# Side-chain preferences at the interface between a minibinder and a Roadblock/LAMTOR2 domain

The starting design is a 63-residue minibinder that lays a helix, a loop and a strand against its target, a Roadblock/LAMTOR2 domain-containing protein from Caenorhabditis. All structures and effects on binding described here are computed predictions rather than measurements.

Target sequence: MNVQQELEELMLTYEGVCAIFITDHDGGLILNVGLPASLDNSRFRQQLIVSHVTTIPQIHKLSMGGHQTTFAMYESHQIAIHSLAKYYFIVHAGCNTNTGAMLALREKLAPIANYMMSVCPPIDGDGLMPPPSYPSAAAPPPDFD

Starting design: SKLEKLQRIVRKAAKYLVRELEKLRREGENPDDYKILTFTFRDKDTGEILTATQENVAEFRNQ

Folding the sequences together gives this model.
């Protein structure tokens, strides 16, 4: 399986999905696929991703179970963050994209996550080894309580 | 109840995210405004999926 190609095919299937990011649970970027200029590594988009990822461990402090999905609707875009295996899959789309499709993508992404678990992190420098991780993801999350 | 605890966490997460957006505005960014935040969670005891939503998130800018 070619993970980048599978993500690109999903984006062609789900109109309006414009980027997918895969991170570890600390928010370290593993892979991203999407439109470069409109969804580039702008400071806003990077900090938004880190802020959302920071909220997820706070749920687990309650020892009630496991996070499945975070969905956030903004005025001009939507974000879905799916917890799958040891990864977060972060889906970006415009506000007019079908929200049900954003949520349904979890089922299509699960086989990709399982494949990534079965092969472990790539060792041979396949070009998918991450670009530099987002430094702010290493900061301890704020205490919500 | 577990749902009530989850609702409180979603509300706190929404407030945190609004503060992060306000920090970006003070740095000169123009971030998009929040509307809705939803968490979906699998209950470890029952296996059921719990869903909690915070609407009207933009109202937290005044708090």

The binder's first helix follows a helical stretch of the target, with binder I9 against target I59 and L62, and binder Y16 and L17 over target S51 and T55. A loop then passes target Y74 to H77 and leads into the binder's first strand. This strand pairs with the edge of a target sheet through backbone hydrogen bonds, running from target M73 back to G66.

Each variant makes one swap in the current lead, the best design up to that point, and is compared with it. The starting design is the first lead.

## The helix and the loop beyond it

The first variant, L24V, shortens a leucine late in the binder helix that rests against target F44 and Q47. What the swap does to predicted binding is leave it as it is. Valine reaches the same target residues, and binder L21 picks up contacts with target L48 and Y74, which may offset the lost bulk. The current lead keeps its leucine.

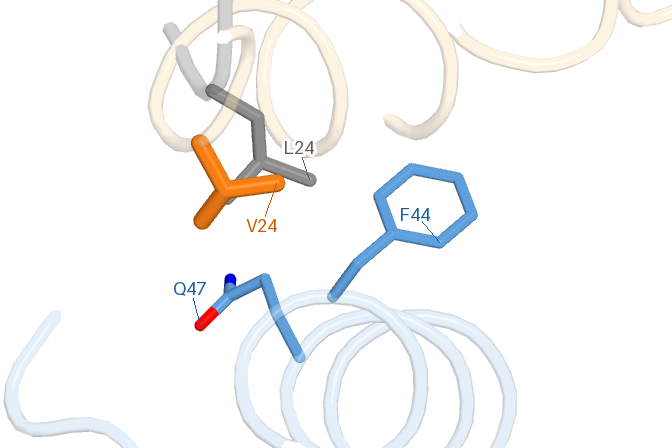
The L24V swap beside target F44 and Q47, with the old side chain in gray, the new one in orange and target residues in blue. Throughout, dashed lines are the polar contacts of just the one model drawn; a bond that most other predictions lack is treated as absent in the text.

Near the start of the helix, L6I alters a leucine that only grazes target I59 and M64. The binder bearing L6I is predicted to engage the target about as tightly as the current lead does. Isoleucine settles against target M64, but exchanging one hydrophobic isomer for another at this margin probably buries little extra surface.

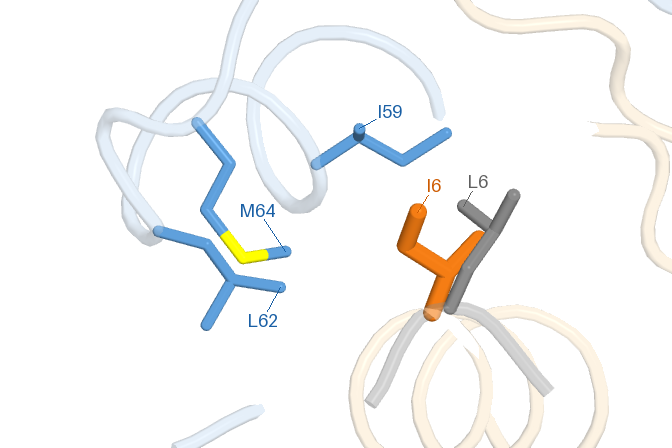
The L6I swap with target I59, L62 and M64.

K12D reverses the charge of a helix lysine that lies against F144 in the target's C-terminal tail. The prediction flags it as possibly neutral for affinity. Aspartate makes no lasting contact, and the neighboring contacts rearrange: binder K2 and K5 leave target M64, while binder K5 and L6 meet target L62. These losses and gains may roughly cancel.

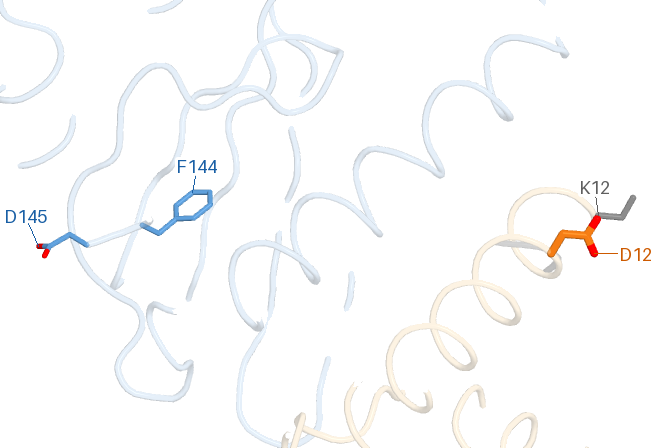
The K12D swap with target F144 and D145.

E27M replaces a glutamate at the far end of the helix that has no persistent partner on the target. Its computed effect is to leave binding much as it was. Methionine finds no partner either, and a hydrophobic side chain presumably offers little where it has no surface to cover.

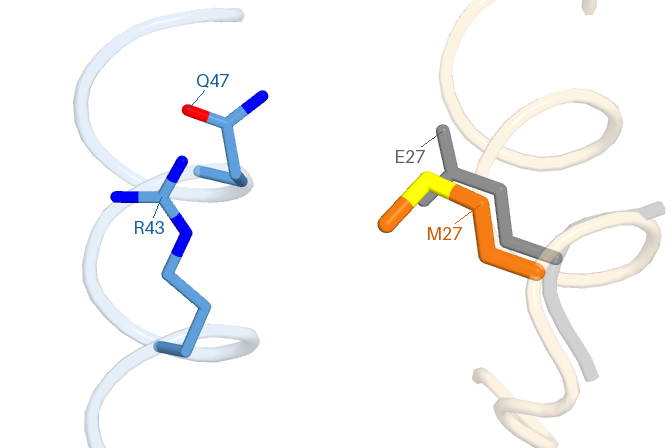
The E27M swap with target R43 and Q47.

In the following loop, P31M removes a proline that touches target F44. The resulting binder is expected to hold the target about as firmly as the current lead does. Methionine also touches F44, suggesting that the contact does not depend on the rigid proline ring. The starting design remains the current lead.

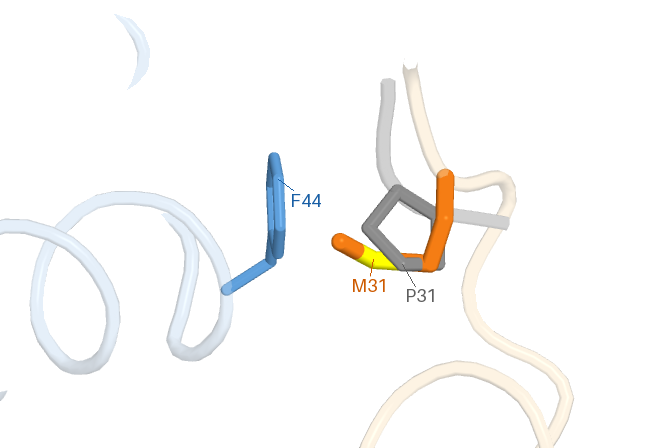
The P31M swap next to target F44.

## The hydrophobic patches around target I59 and F44

F41L changes a phenylalanine in the binder's first strand whose ring contacts target I59 and the stretch from M64 to H67. The prediction signals a possible affinity gain, and the variant becomes the current lead. Leucine retains the hydrophobic partners, target I59 and M64, while giving up G65, G66 and H67. A smaller aliphatic group may fit this spot more comfortably than a ring lying along the target backbone. Touching more residues need not mean fitting better.

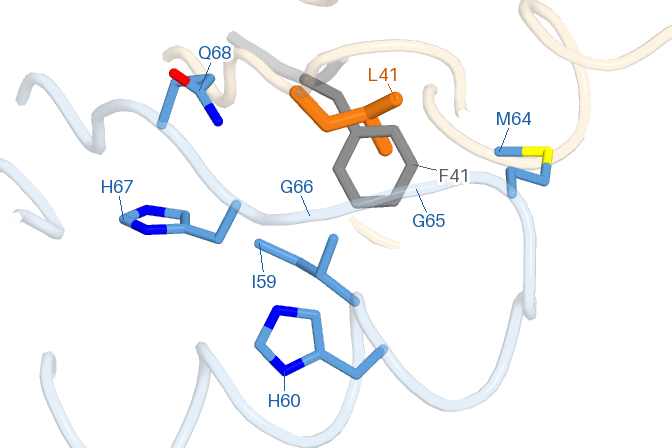
The F41L swap among target I59, H60 and M64 through Q68.

L24F places an aromatic ring where the helix leucine meets target F44 and Q47. What this does to modelled binding is strengthen it, and the swap is carried forward with F41L. Phenylalanine keeps those partners and extends to target L48. Elsewhere, binder E29 comes against target F44, and binder Y16 gains a hydrogen bond to target T54. Since valine made little difference here, the likely advantage is that the ring covers hydrophobic surface beyond the reach of either aliphatic residue.

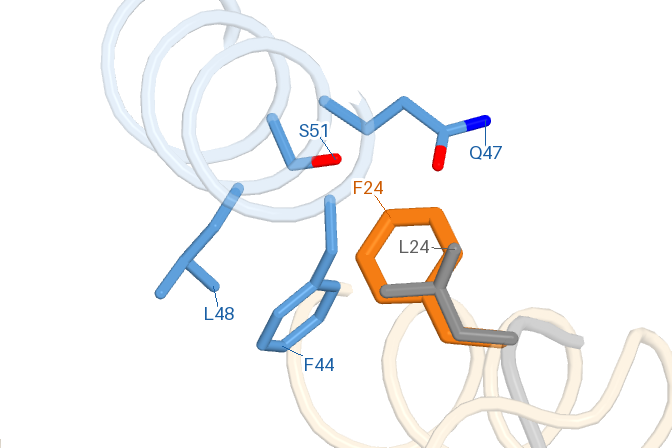
The L24F swap with target F44, Q47, L48 and S51.

## The loop and the edge of the target sheet

D33V replaces a loop aspartate that forms a backbone hydrogen bond with target E75 while holding its negative charge near that of the glutamate. The binder bearing D33V is predicted to engage the target less tightly than the current lead does, so aspartate stays. Valine removes the charge repulsion, but it loses the backbone bond and only brushes target Y74 and E75. Hydrogen bonds from binder Y16 to target T54 and from binder E20 to target S51 also disappear. Aspartate readily adopts turn conformations that β-branched valine disfavors, so loop shape may matter more here than the unfavorable charge.

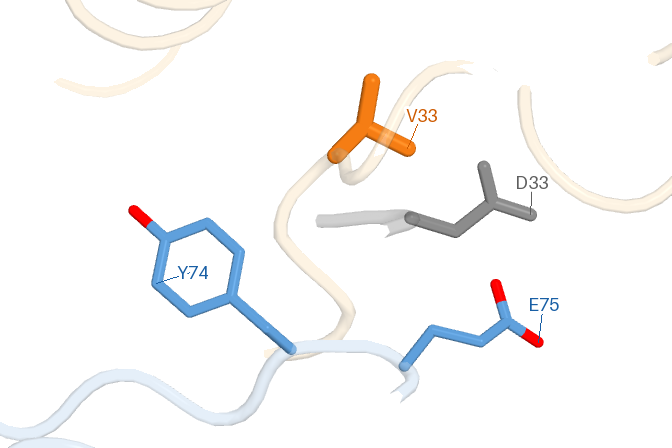
The D33V swap beside target Y74 and E75.

At the adjacent loop position, Y34L exchanges a tyrosine that leans on target H52 and Y74. This registers as a possible gain in computed affinity, and the current lead becomes L24F/Y34L/F41L. Leucine stays with target Y74 but trades H52 for A72, on the strand with which the binder pairs. The compact, nonpolar side chain plausibly nests better against the sheet, although the contacts alone do not establish why.

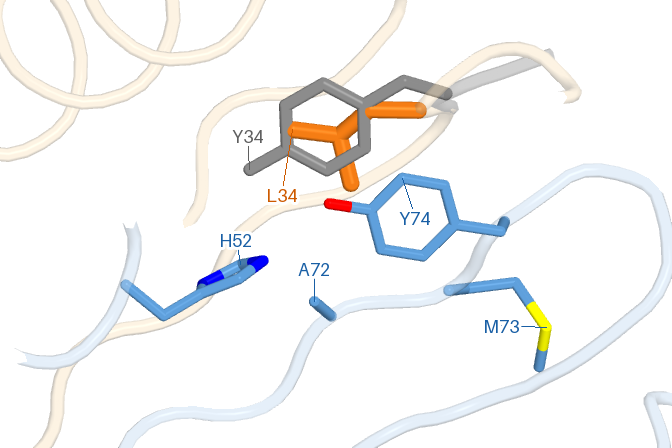
The Y34L swap with target H52, A72, M73 and Y74.

T40N alters a strand threonine that bonds through its backbone to target Q68 and T69 and also lies against Q68. Its predicted effect is to leave binding about where it stands. Asparagine preserves the backbone bonds and shifts its packing to T69. The main chain seems to do the important work here, and the current lead retains threonine.

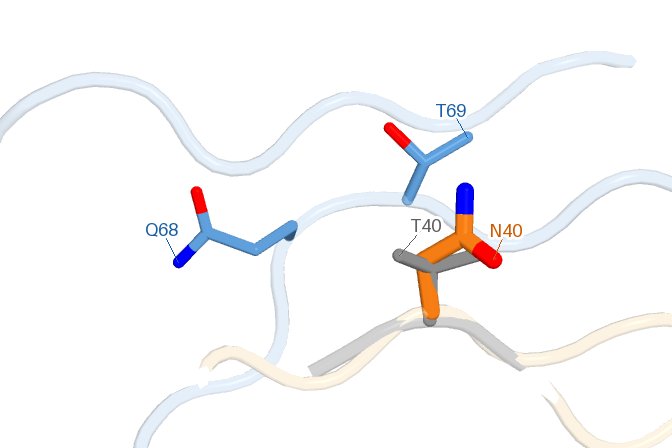
The T40N swap opposite target Q68 and T69.

## Charged residues around the rim

K12R conserves the charge of a binder lysine that, in the current lead, touches target F144, hydrogen-bonds to its backbone and forms a salt bridge with target D145. The arginine variant is modelled to bind about as tightly as the current lead. It stays against F144 but makes neither polar interaction, which suggests that these bonds to the possibly mobile tail are worth little.

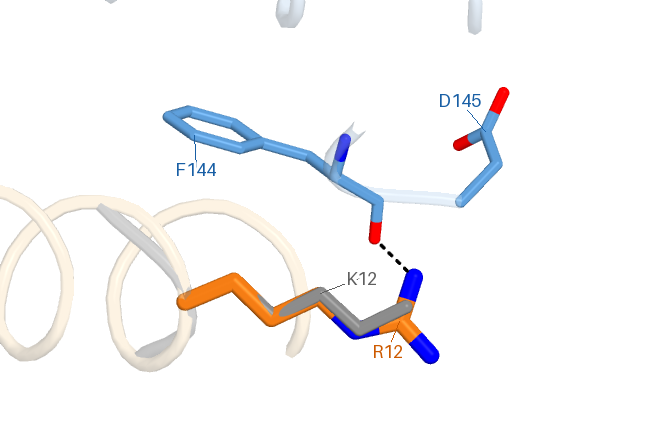
The K12R swap with target F144 and D145.

D32Q lengthens and neutralizes a loop aspartate that hydrogen-bonds to the backbone of target E75 and S76 and to the side chains of S76 and H77. The prediction marks it as possibly making no difference to affinity. Glutamine reproduces this network and adds contact with target Y74. The position appears to be served by hydrogen-bonding ability, with or without a negative charge.

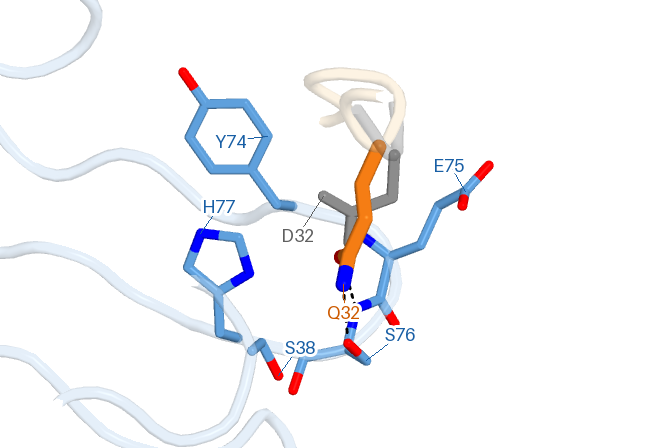
The D32Q swap with target S38 and Y74 through H77.

Just past the first strand, K44T shortens a lysine that lies along target S63, M64 and G65 and bonds to the backbone of S63 and M64. What the swap does to computed binding is leave it essentially unchanged. Threonine keeps only the main-chain bond to M64, so the contacts of the long lysine side chain are probably dispensable.

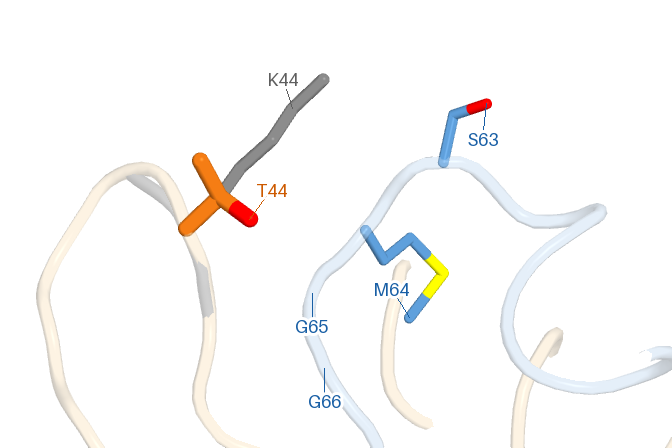
The K44T swap alongside target S63, M64, G65 and G66.

E20R reverses the charge of a helix glutamate that touches target S51 and hydrogen-bonds to it. The binder carrying E20R is expected to engage the target about as well as the current lead does. Arginine makes the same kinds of contact, likely because a serine hydroxyl can both donate and accept hydrogen bonds. None of these rim swaps is carried forward.

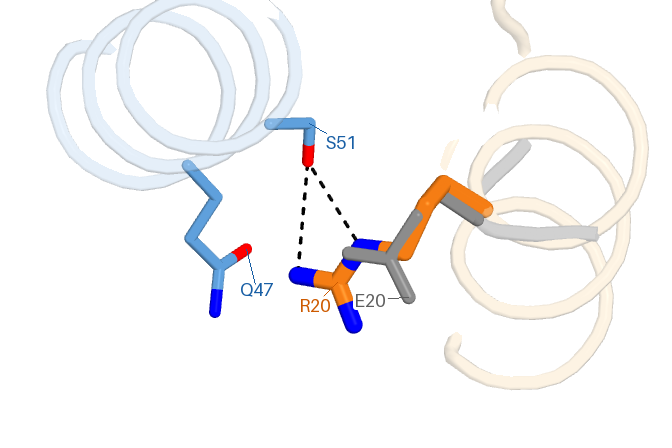
The E20R swap with target Q47 and S51.

## The binder strands

I36L changes a first-strand isoleucine whose backbone pairs with target M73. The computed result points to a possibly neutral effect on affinity. Leucine maintains the pairing and adds contact with target F71. That contact may be too modest to count, or may be offset by leucine's weaker preference for strands.

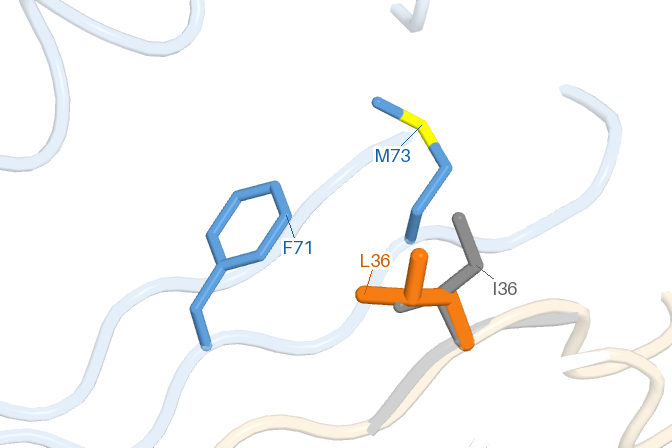
The I36L swap beside target F71 and M73.

In the binder's second strand, E48R replaces a glutamate that makes no sustained contact with the target. The swap leaves predicted binding as it is. Arginine is likewise out of reach, so the charge reversal is presumably too remote to matter. The current lead takes up neither I36L nor E48R.

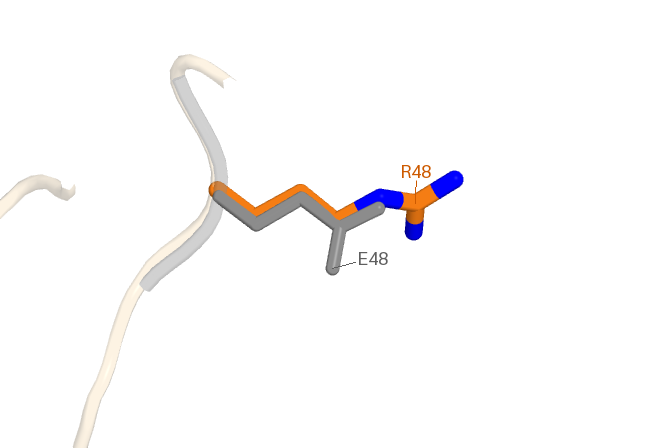
The E48R swap, with no target residue near enough to be drawn.

## The flanks of the helix

K12A trims to a methyl group the binder lysine that engages target F144 and D145. The alanine variant is predicted to hold the target about as tightly as the current lead does. Position 12 loses its regular contact with the tail, and binder Y16 now touches target T54 without a hydrogen bond. Together with the aspartate and arginine variants, this implies that the side chain at position 12 contributes little.

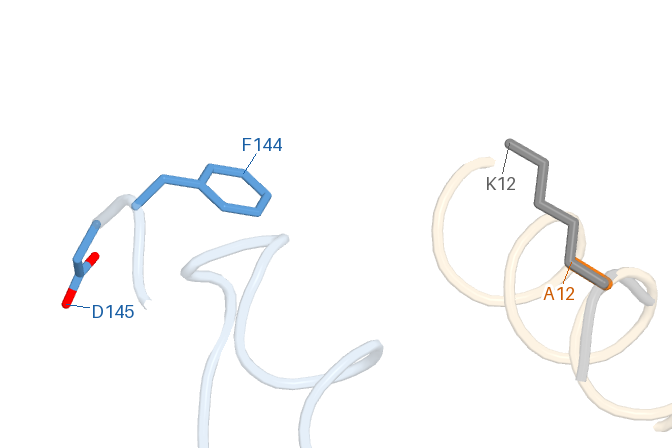
The K12A swap with target F144 and D145.

K5H exchanges a lysine early in the helix that rests on target M64. The prediction flags it as another possibly neutral change for affinity. Histidine rests on the same methionine, and its ring probably provides about as much cover as the lysine's aliphatic stem.

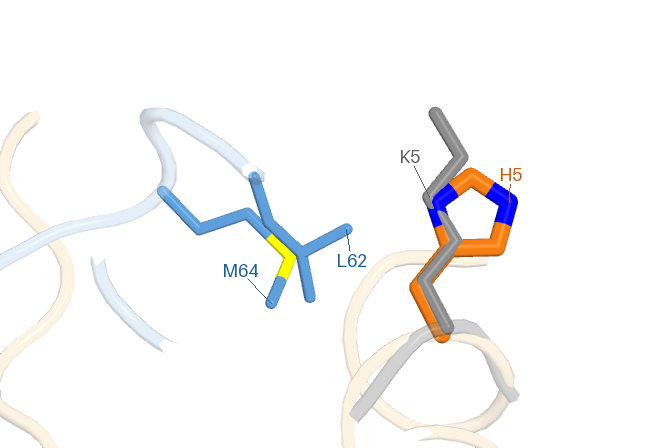
The K5H swap near target L62 and M64.

E27K reverses the charge of the glutamate at the end of the helix, which in the current lead just skims target Q47. What this does to modelled binding is leave it about the same. Lysine makes equally faint contact, consistent with the methionine variant in suggesting a peripheral position. The current lead is unchanged.

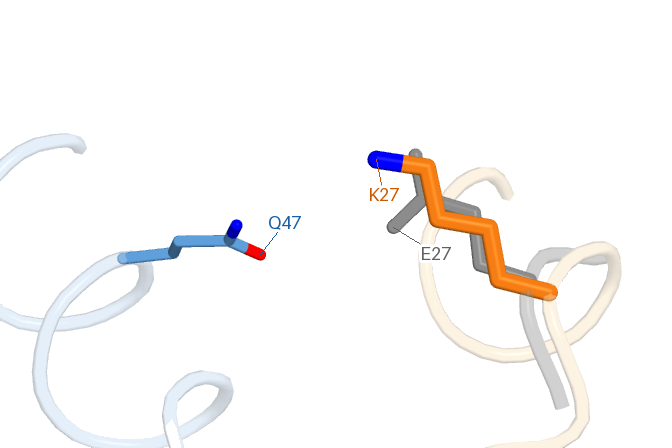
The E27K swap near target Q47.

## The interface as a whole

The best design in the series is L24F/Y34L/F41L, whose predicted binding is far better than that of the starting design and whose interface is modelled with confidence.

Final design: SKLEKLQRIVRKAAKYLVRELEKFRREGENPDDLKILTFTLRDKDTGEILTATQENVAEFRNQ

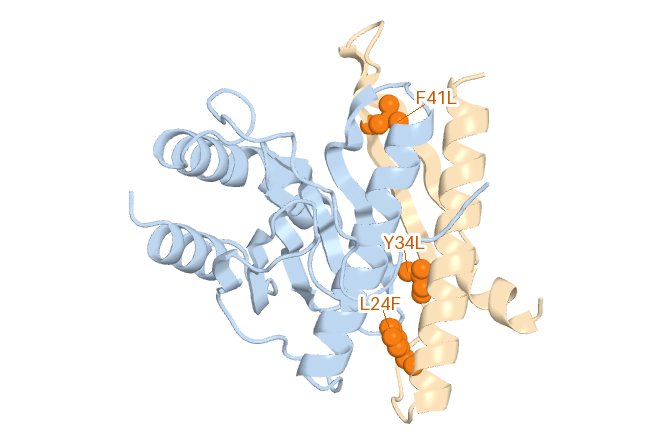
The whole final complex, with the target in pale blue, the binder in pale orange and the side chains changed by L24F/Y34L/F41L as orange spheres.

The predictions favor a binder that extends the target's sheet and sets hydrophobic side chains of suitable size beside it. The backbones of binder K35, I36, T38, T40 and R42 supply the strand pairing. Binder I9, Y16, L17 and F39 lie against the target's helical surface, although their preferences remain untested. At binder position 24, an aromatic ring spanning target F44, Q47 and L48 is favored over a smaller aliphatic group. At positions 34 and 41 the preference runs the other way, with leucine favored over the original aromatic residue, against target A72 and Y74 in the first case and target I59 and M64 in the second.

In the loop, the predictions support keeping aspartate at binder position 33, with its backbone bond to target E75, while either aspartate or glutamine can supply the hydrogen bonds at position 32. The swap to avoid is valine at position 33, even though it removes an apparent charge conflict. Changing the charge at binder positions 12, 20, 27, 44 or 48 brings no clear predicted benefit. What the predictions reward is hydrophobic fit at positions 24, 34 and 41, with the backbone pairing of the loop and strand left intact.